# A minibinder on the strand edge of a reverse transcriptase-like protein

The surface this binder covers consists of an exposed strand, a neighbouring helix and a loop, rich in arginine. It belongs to a reverse transcriptase-like protein from a Chloroflexota bacterium.

Target sequence: MIEITLVFEGGSRGNPGAGFGRYAIIKGNQRTVTHLEFGGTMTTPEAEYDTLITALETLVHQERASETALTIQGSSQLVVNQLKGIWRTREVRLRHRFDRVSDLLGQFRSVRLSRIPRERVTRLLKH

Starting binder: DDDDFDLVIVNSPDGRLLYLLERRDRDDGELEPAAERVPLPRKGSSEWREAVRRIYEAYRRRRR

Co-folded model of the target and the binder:
């Protein structure tokens, strides 16, 4: 069983504005951080979702996604609560992203979804 | 209640299982997961939310 922790965050310059994000892949004692610039105008939740989607797509291209136990950690109350099913996803732009995440999550052996404090996300994404 | 648990999804050939794990400060009271086979949600978040709520309510009844 491969064990991976994914930590993510996203934002926009202006909300809406230029979208950006960061995510870390933690496997054993290795940690890699990736920075993303999305270019177009988007809201902060859209950038948070797009960061998560980009990270998940990267991980699914691993040949053993179905043998991977994935832990996903983020501080976004909106995105994490929508993925947990606690909050509705009514906006079309977010619903499409929610659906894409849900499809990607089904490709892993298991997924644990946790909300953690923003301070901890910042430390885990610090380079 | 939204910060009180982690959601766990286990994918199998027969379907998707959903578990709730209550976050605790110590090892003295982790939730026993409600192992339940829940079909993949179709469009819309309402079926997903209802599945999560049903599992959580069943767990709370056992603890009371």
């Amino acid at each position: 069983m491969i064990e991976i922790t994914l930590v993510f965050e996203g934002g926009s310059r202006g909300n809406p504005g230029a979208g950006f994000g960061r995510y870390a892949i933690i496997k054993g004692n290795q940690r890699t951080v990736t920075h993303l610039e999305f270019g177009g105008t988007m809201t902060t939740p859209e950038a948070e979702y797009d960061t998560l989607i980009t990270a998940l797509e990267t991980l699914v291209h691993q040949e053993r996604a179905s043998e991977t136990a994935l832990t996903i950690q983020g501080s976004s109350q909106l995105v994490v609560n929508q993925l947990k099913g606690i909050w509705r996803t009514r906006e079309v732009r977010l619903r499409h992203r929610f659906d894409r995440v849900s499809d990607l999550l089904g490709q892993f052996r298991s997924v644990r979804l946790s909300r953690i404090p923003r301070e901890r996300v910042t430390r885990l994404l610090k380079h | 209640d939204d910060d009180d648990f982690d959601l766990v999804i286990v994918n199998s050939p027969d379907g998707r299982l959903l578990y709730l794990l209550e976050r605790r400060d110590r090892d003295d009271g982790e939730l026993e997961p409600a192992a339940e086979r829940v079909p993949l949600p179709r469009k819309g978040s309402s079926e997903w939310r209802e599945a999560v709520r049903r599992i959580y309510e069943a767990y709370r009844r056992r603890r009371r």

Every structure and change in binding here is computed, not measured. The binder has 64 residues, so higher numbers always belong to the target.

The binder's first strand pairs with the target's Arg109 to Leu113. Its N-terminal loop lies over Lys84 and Ile86, and its helix approaches Leu83, Gly85 and Arg88. Each candidate makes one or more swaps in the running best, initially the starting binder, and replaces it only if predicted to bind better.

## The binder's helix and N-terminal segment

Tyr56Ala trims a helix residue that has no steady contact with the target. Of the two, the running best and this candidate, the better predicted binder is the running best. The candidate cannot be placed reliably on the target. Contacts do not explain this, though the ring may support the binder's own fold.

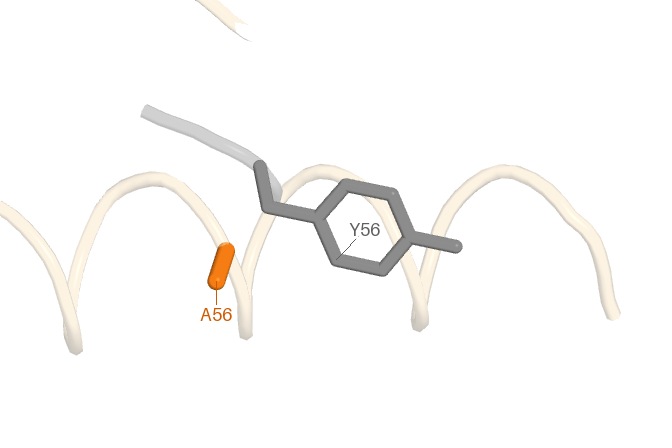
Tyr56Ala, with no target residue near enough to draw; close-ups show old side chains in gray, new ones in orange and target residues in blue. Each close-up shows one of several predicted models, with close polar atoms joined by dashes; the text goes by what most predictions agree on, which may be fewer bonds.

Phe5His changes a loop residue that rests against the target's Lys84 and Ile86 and makes a backbone hydrogen bond to Lys84. The verdict is probably a far worse binder. No dependable pose emerges, perhaps because the smaller, more polar ring covers this greasy patch poorly.

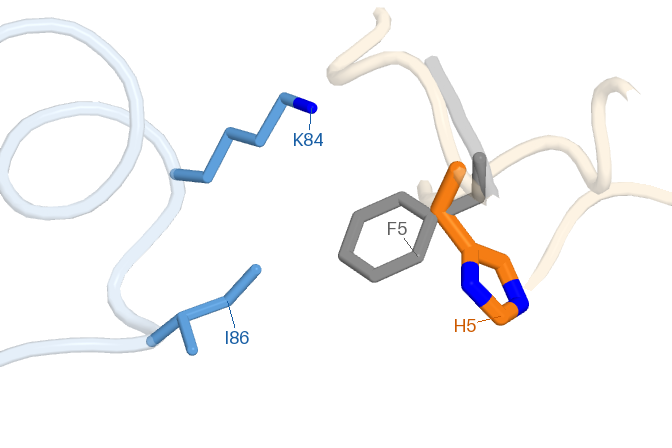
Phe5His beside the target's Lys84 and Ile86.

Asp6Ala + Ser45Glu + Val52Ala alters three sites. Asp6 forms a salt bridge with the target's Arg112 and a hydrogen bond to Ser114, Ser45 has no steady partner, and Val52 grazes Lys84. The swaps render the binder less potent in the prediction. Its placement becomes uncertain. Losing Asp6's polar contacts is a plausible cause, but no swap is isolated.

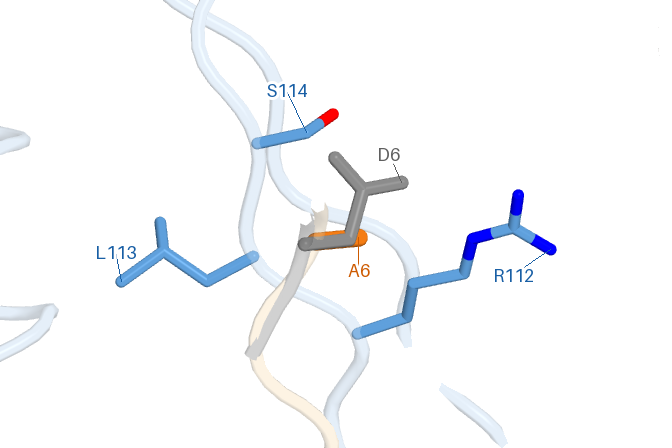
Asp6Ala with the target's Arg112, Leu113 and Ser114.

## Where the two helices meet

Trp48Tyr + Val52Ala changes the tryptophan that hydrogen-bonds to the backbone of the target's Leu83, along with the valine near Lys84. With both applied, binding is expected to go up, and this becomes the running best. Tyr48 keeps the hydrogen bond and also lies against Phe98 and Ser102, while Ala52 makes only glancing contacts. The binder's Ser45 and Arg16 gain hydrogen bonds to Asp99 and the Ser102 backbone. Two smaller side chains may let the helix settle better, though the credit cannot be divided.

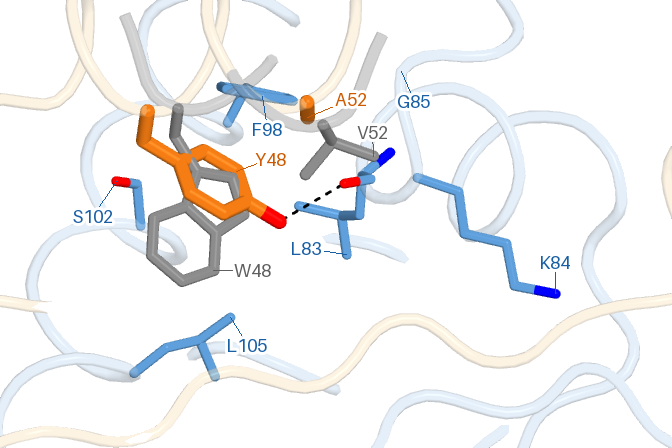
Trp48Tyr + Val52Ala near the target's Leu83, Lys84, Phe98 and Ser102, with the old binder laid onto the new pose.

Ser45Gln lengthens the residue that now touches and hydrogen-bonds to the target's Asp99. It weakens predicted binding. Gln45 merely brushes Asp103, and the Asp99 bond disappears, as does Arg16's bond to Ser102. The spacing here seems to suit a short hydrogen-bond donor.

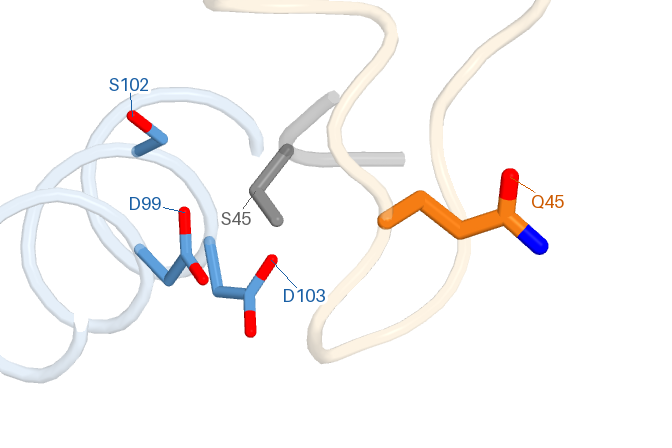
Ser45Gln facing the target's Asp99, Ser102 and Asp103.

Tyr48His replaces the ring that reaches the target's Leu83, Phe98 and Ser102. Against the running best, it likely loses on binding by a wide margin. His48 only skims Leu83. Tryptophan and tyrosine both bond to that backbone, so histidine is probably too short to span the gap.

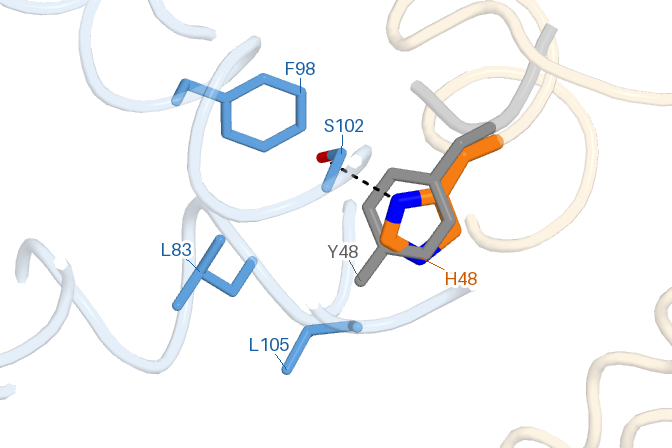
Tyr48His among the target's Leu83, Phe98, Ser102 and Leu105.

## The loop over Lys84 and Ile86

Asp2Tyr puts a ring where the binder's aspartate touches the target's Ile86. Between candidate and running best, the prediction strongly favors the running best. Tyr2 still touches Ile86 and adds a backbone hydrogen bond to Lys84, but the pose shifts and Phe5 loses its packing against both. The new ring may displace a more useful one.

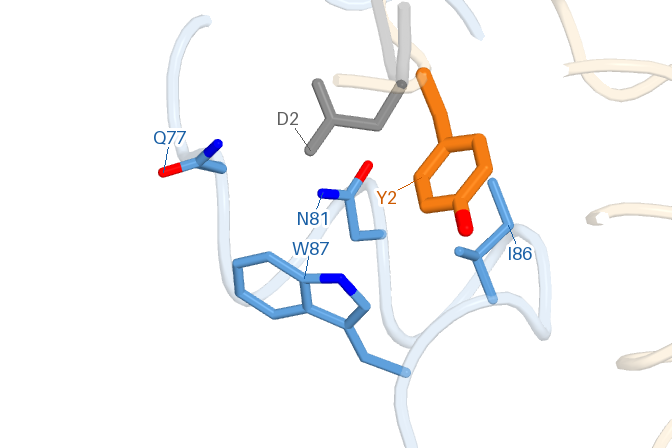
Asp2Tyr near the target's Gln77, Asn81, Ile86 and Trp87.

Phe5Tyr + Asp6Arg changes both the ring over the target's Lys84 and Ile86 and the acid paired with Arg112. This one is marked as probably a much worse binder. Its position on the target is unresolved. Arg6 would face a like charge at Arg112, a likely penalty, although the added hydroxyl on residue 5 could also contribute.

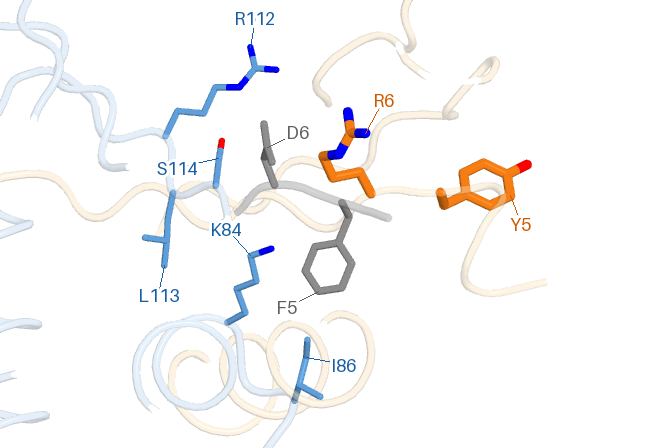
Phe5Tyr + Asp6Arg laid onto the earlier pose, with the target's Lys84, Ile86, Arg112 and Ser114.

## The charged patch around Arg95

Arg49Lys changes a helix residue that, in the running best, leans on the target's Phe98, pairs with Asp99 and sits close to the like-charged Arg95. The swap makes the binder less potent, as modelled. Lys49 retains both the Phe98 contact and the salt bridge, so the contacts leave the decline unexplained.

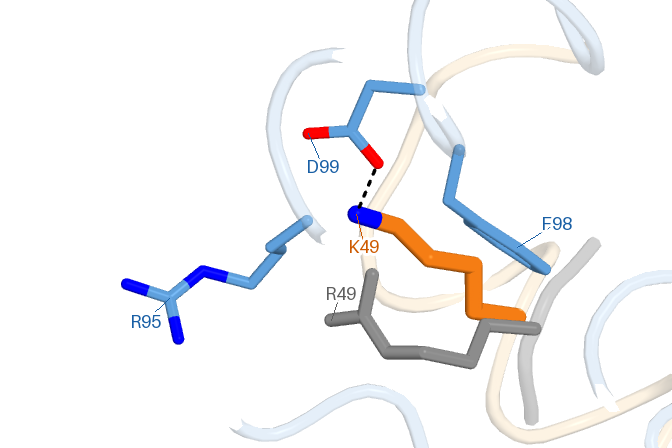
Arg49Lys with the target's Arg95, Phe98 and Asp99.

Arg49Thr puts a short, branched residue at the same site beside Phe98 and Asp99. If it is applied, predicted binding falls sharply. Thr49 forms no salt bridge and only grazes Gly85, Arg88 and Phe98. The position appears to need reach, and threonine is also a poor helix former.

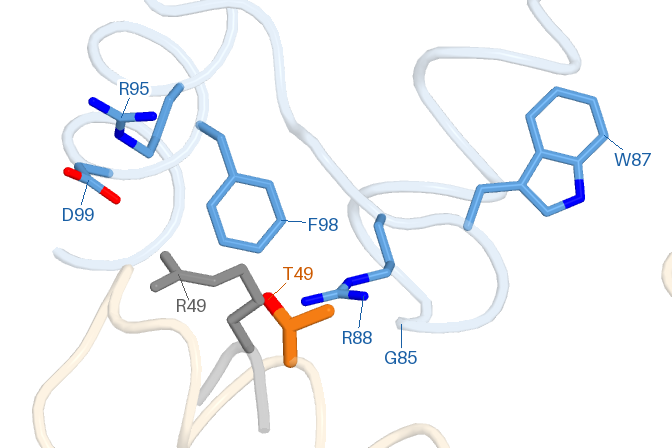
Arg49Thr near the target's Gly85, Arg88, Arg95, Phe98 and Asp99.

Ser46Asp + Arg49Glu + Arg53His changes that arginine again, together with Ser46, which has no steady contact, and Arg53, which brushes the target's Gly85. The trio strengthens computed binding and becomes the running best. Asp46 pairs with Arg95. Glu49 forms salt bridges with Arg88 and Arg95, touches Phe98 and hydrogen-bonds to the Thr89 backbone. His53 bonds to the Gly85 backbone and lies against Arg88, which also gains the binder's Glu50 as a partner. An acidic helix face probably complements these arginines, though no single swap can claim the gain.

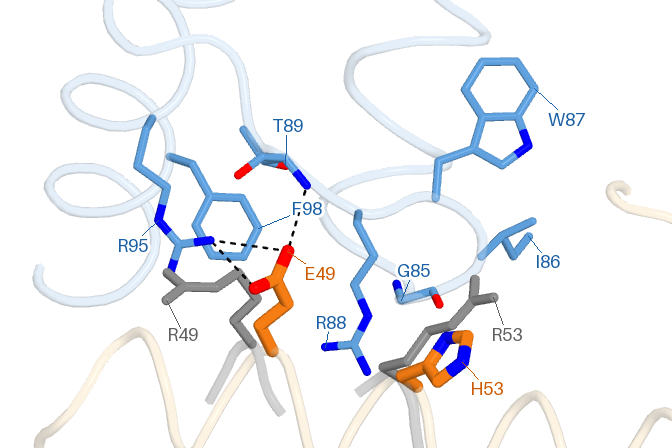
Arg49Glu + Arg53His with the target's Gly85, Arg88, Thr89, Arg95 and Phe98.

## The paired strand and its surroundings

Phe5His returns in this new background, where Phe5 still covers the target's Lys84 and Ile86. Against the running best, it likely loses heavily. His5 keeps the same contacts, while several along the binder's strand rearrange. The local contacts do not explain the loss, but a more polar ring may again be the problem.

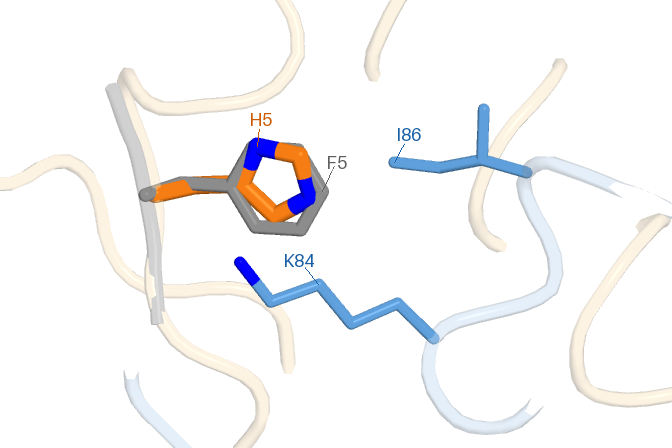
Phe5His against the target's Lys84 and Ile86.

Leu31Ile + Glu49Gln + Tyr56Asp alters a leucine grazing the target's Arg112, the glutamate bridging Arg88 and Arg95, and a tyrosine that now touches Ile86. Of the two designs, the running best is by far the better predicted binder. The candidate finds no trustworthy pose. Neutralizing residue 49 and removing the ring at 56 are both plausible causes.

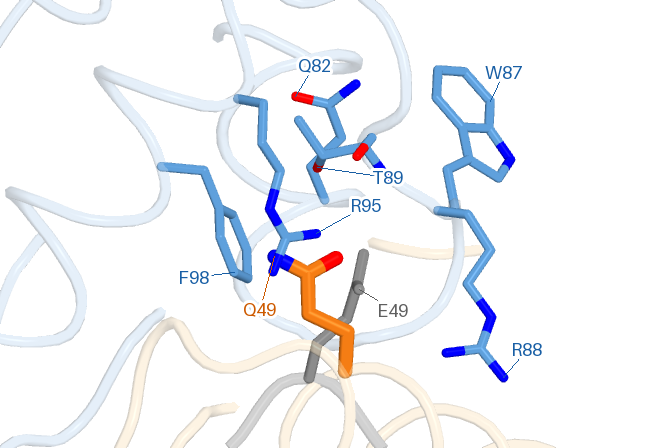
Glu49Gln laid onto the earlier pose, near the target's Arg88, Thr89, Arg95 and Phe98.

Leu7Lys adds charge to a strand residue that rests on the target's Lys84 and pairs backbone to backbone with Leu113. It reads as probably a far worse binder. Lys7 keeps both contacts and even bonds to the Leu83 backbone. That extra bond presumably cannot repay the cost of tucking a positive charge beside Lys84.

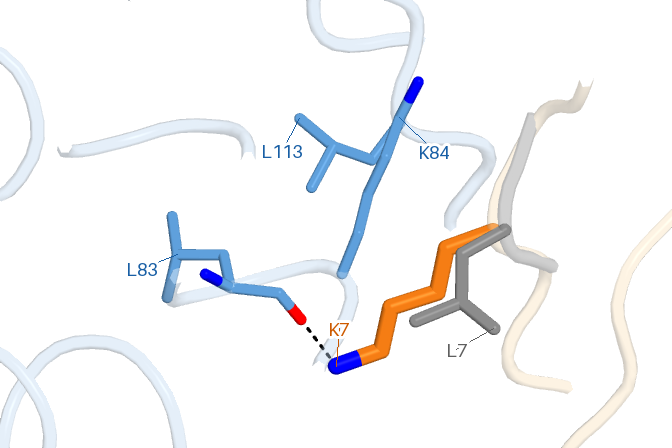
Leu7Lys with the target's Leu83, Lys84 and Leu113.

Ile9Val removes one methyl group from a residue that touches the target's Leu105 and Val111 and pairs with the Val111 backbone. It renders the binder more potent in the prediction and is carried forward. Val9 keeps only the backbone pairing, but Tyr48 now reaches Leu105 and Tyr56 reaches Gly85. Less bulk on the strand may let the helix sit closer.

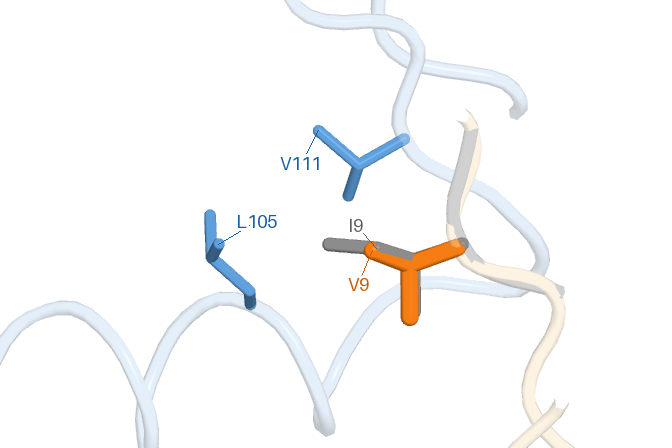
Ile9Val beside the target's Leu105 and Val111.

## The loops flanking the strands

Phe5His + Leu31Thr + Glu50Asp changes the ring on the target's Lys84 and Ile86, the leucine near Arg112 and the acid paired with Arg88. With these swaps, binding is expected to go down. All three positions keep their contacts and the binder's Asp2 and Arg23 gain hydrogen bonds, although Tyr56 loses Gly85. His5 is the natural suspect, given its predicted cost alone.

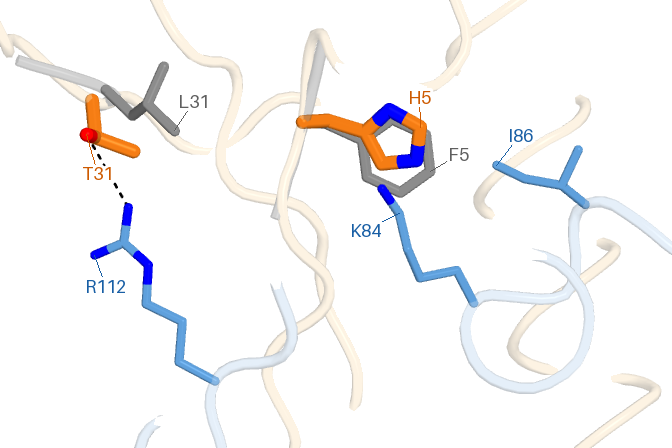
Phe5His + Leu31Thr with the target's Lys84, Ile86 and Arg112.

Pro13Gly + Glu22Leu + Asp28Thr changes three loop residues, none in steady contact with the target. The combination greatly weakens predicted binding. No clear binding arrangement remains, and lost contacts cannot account for that. Glycine may loosen its loop, and removing two acids may lessen attraction to this basic surface.

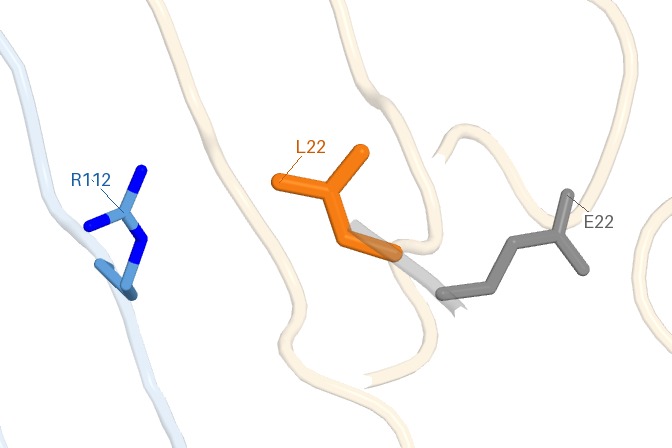
Glu22Leu near the target's Arg112.

Phe5His + Val10His + Leu31Thr again replaces the ring over the target's Lys84 and Ile86, plus residues that skim Arg109 and Ser110 (Val10) and Arg112 (Leu31). Against the running best, it likely loses on binding. His10 and Thr31 remain peripheral, while His5 keeps its backbone bond but loses its packing. That fits a preference for phenylalanine, without isolating it.

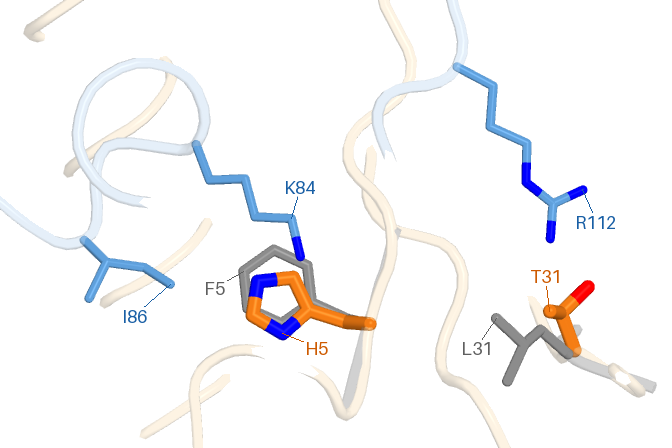
Phe5His + Leu31Thr near the target's Lys84, Ile86 and Arg112.

## What this surface wants

The overall best carries Ile9Val + Ser46Asp + Trp48Tyr + Arg49Glu + Val52Ala + Arg53His. It has a confidently modelled interface and is predicted to bind far better than the start.

Final binder: DDDDFDLVVVNSPDGRLLYLLERRDRDDGELEPAAERVPLPRKGSDEYEEAAHRIYEAYRRRRR

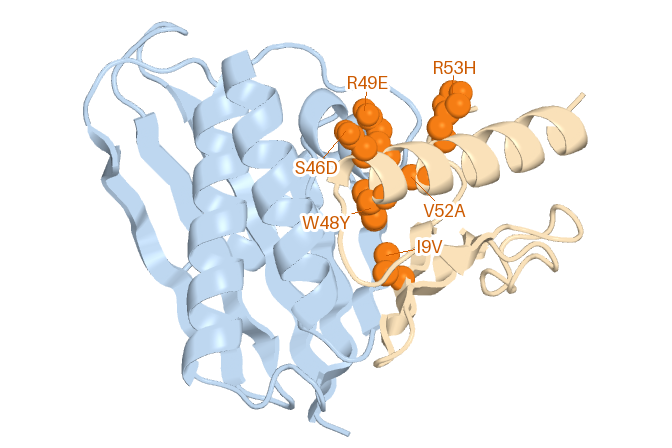
The final complex, with the target pale blue, the binder pale orange and side chains that differ from the start as orange spheres.

The predictions favor a strand paired with the target's Arg109 to Leu113, with nonpolar leucine at binder position 7, compact valine at 9 and aspartate at 6 facing Arg112. Just before that strand, they favor phenylalanine at 5 over Lys84 and Ile86.

On the helix, they favor a short donor at 45 for Asp99, and tyrosine at 48 to reach the Leu83 backbone while covering Phe98. Acids at 46, 49 and 50 complement Arg88 and Arg95, accompanied by alanine at 52 and histidine at 53, although these were favored only in combination. Tyrosine at 56 is worth keeping.

The predictions argue against histidine at 5 or 48, a bulky ring at 2, a short residue at 49, and added positive charge near the target's Lys84 or Arg112. They also advise caution with loop residues that make no contact, since changing these can still cost the modelled pose.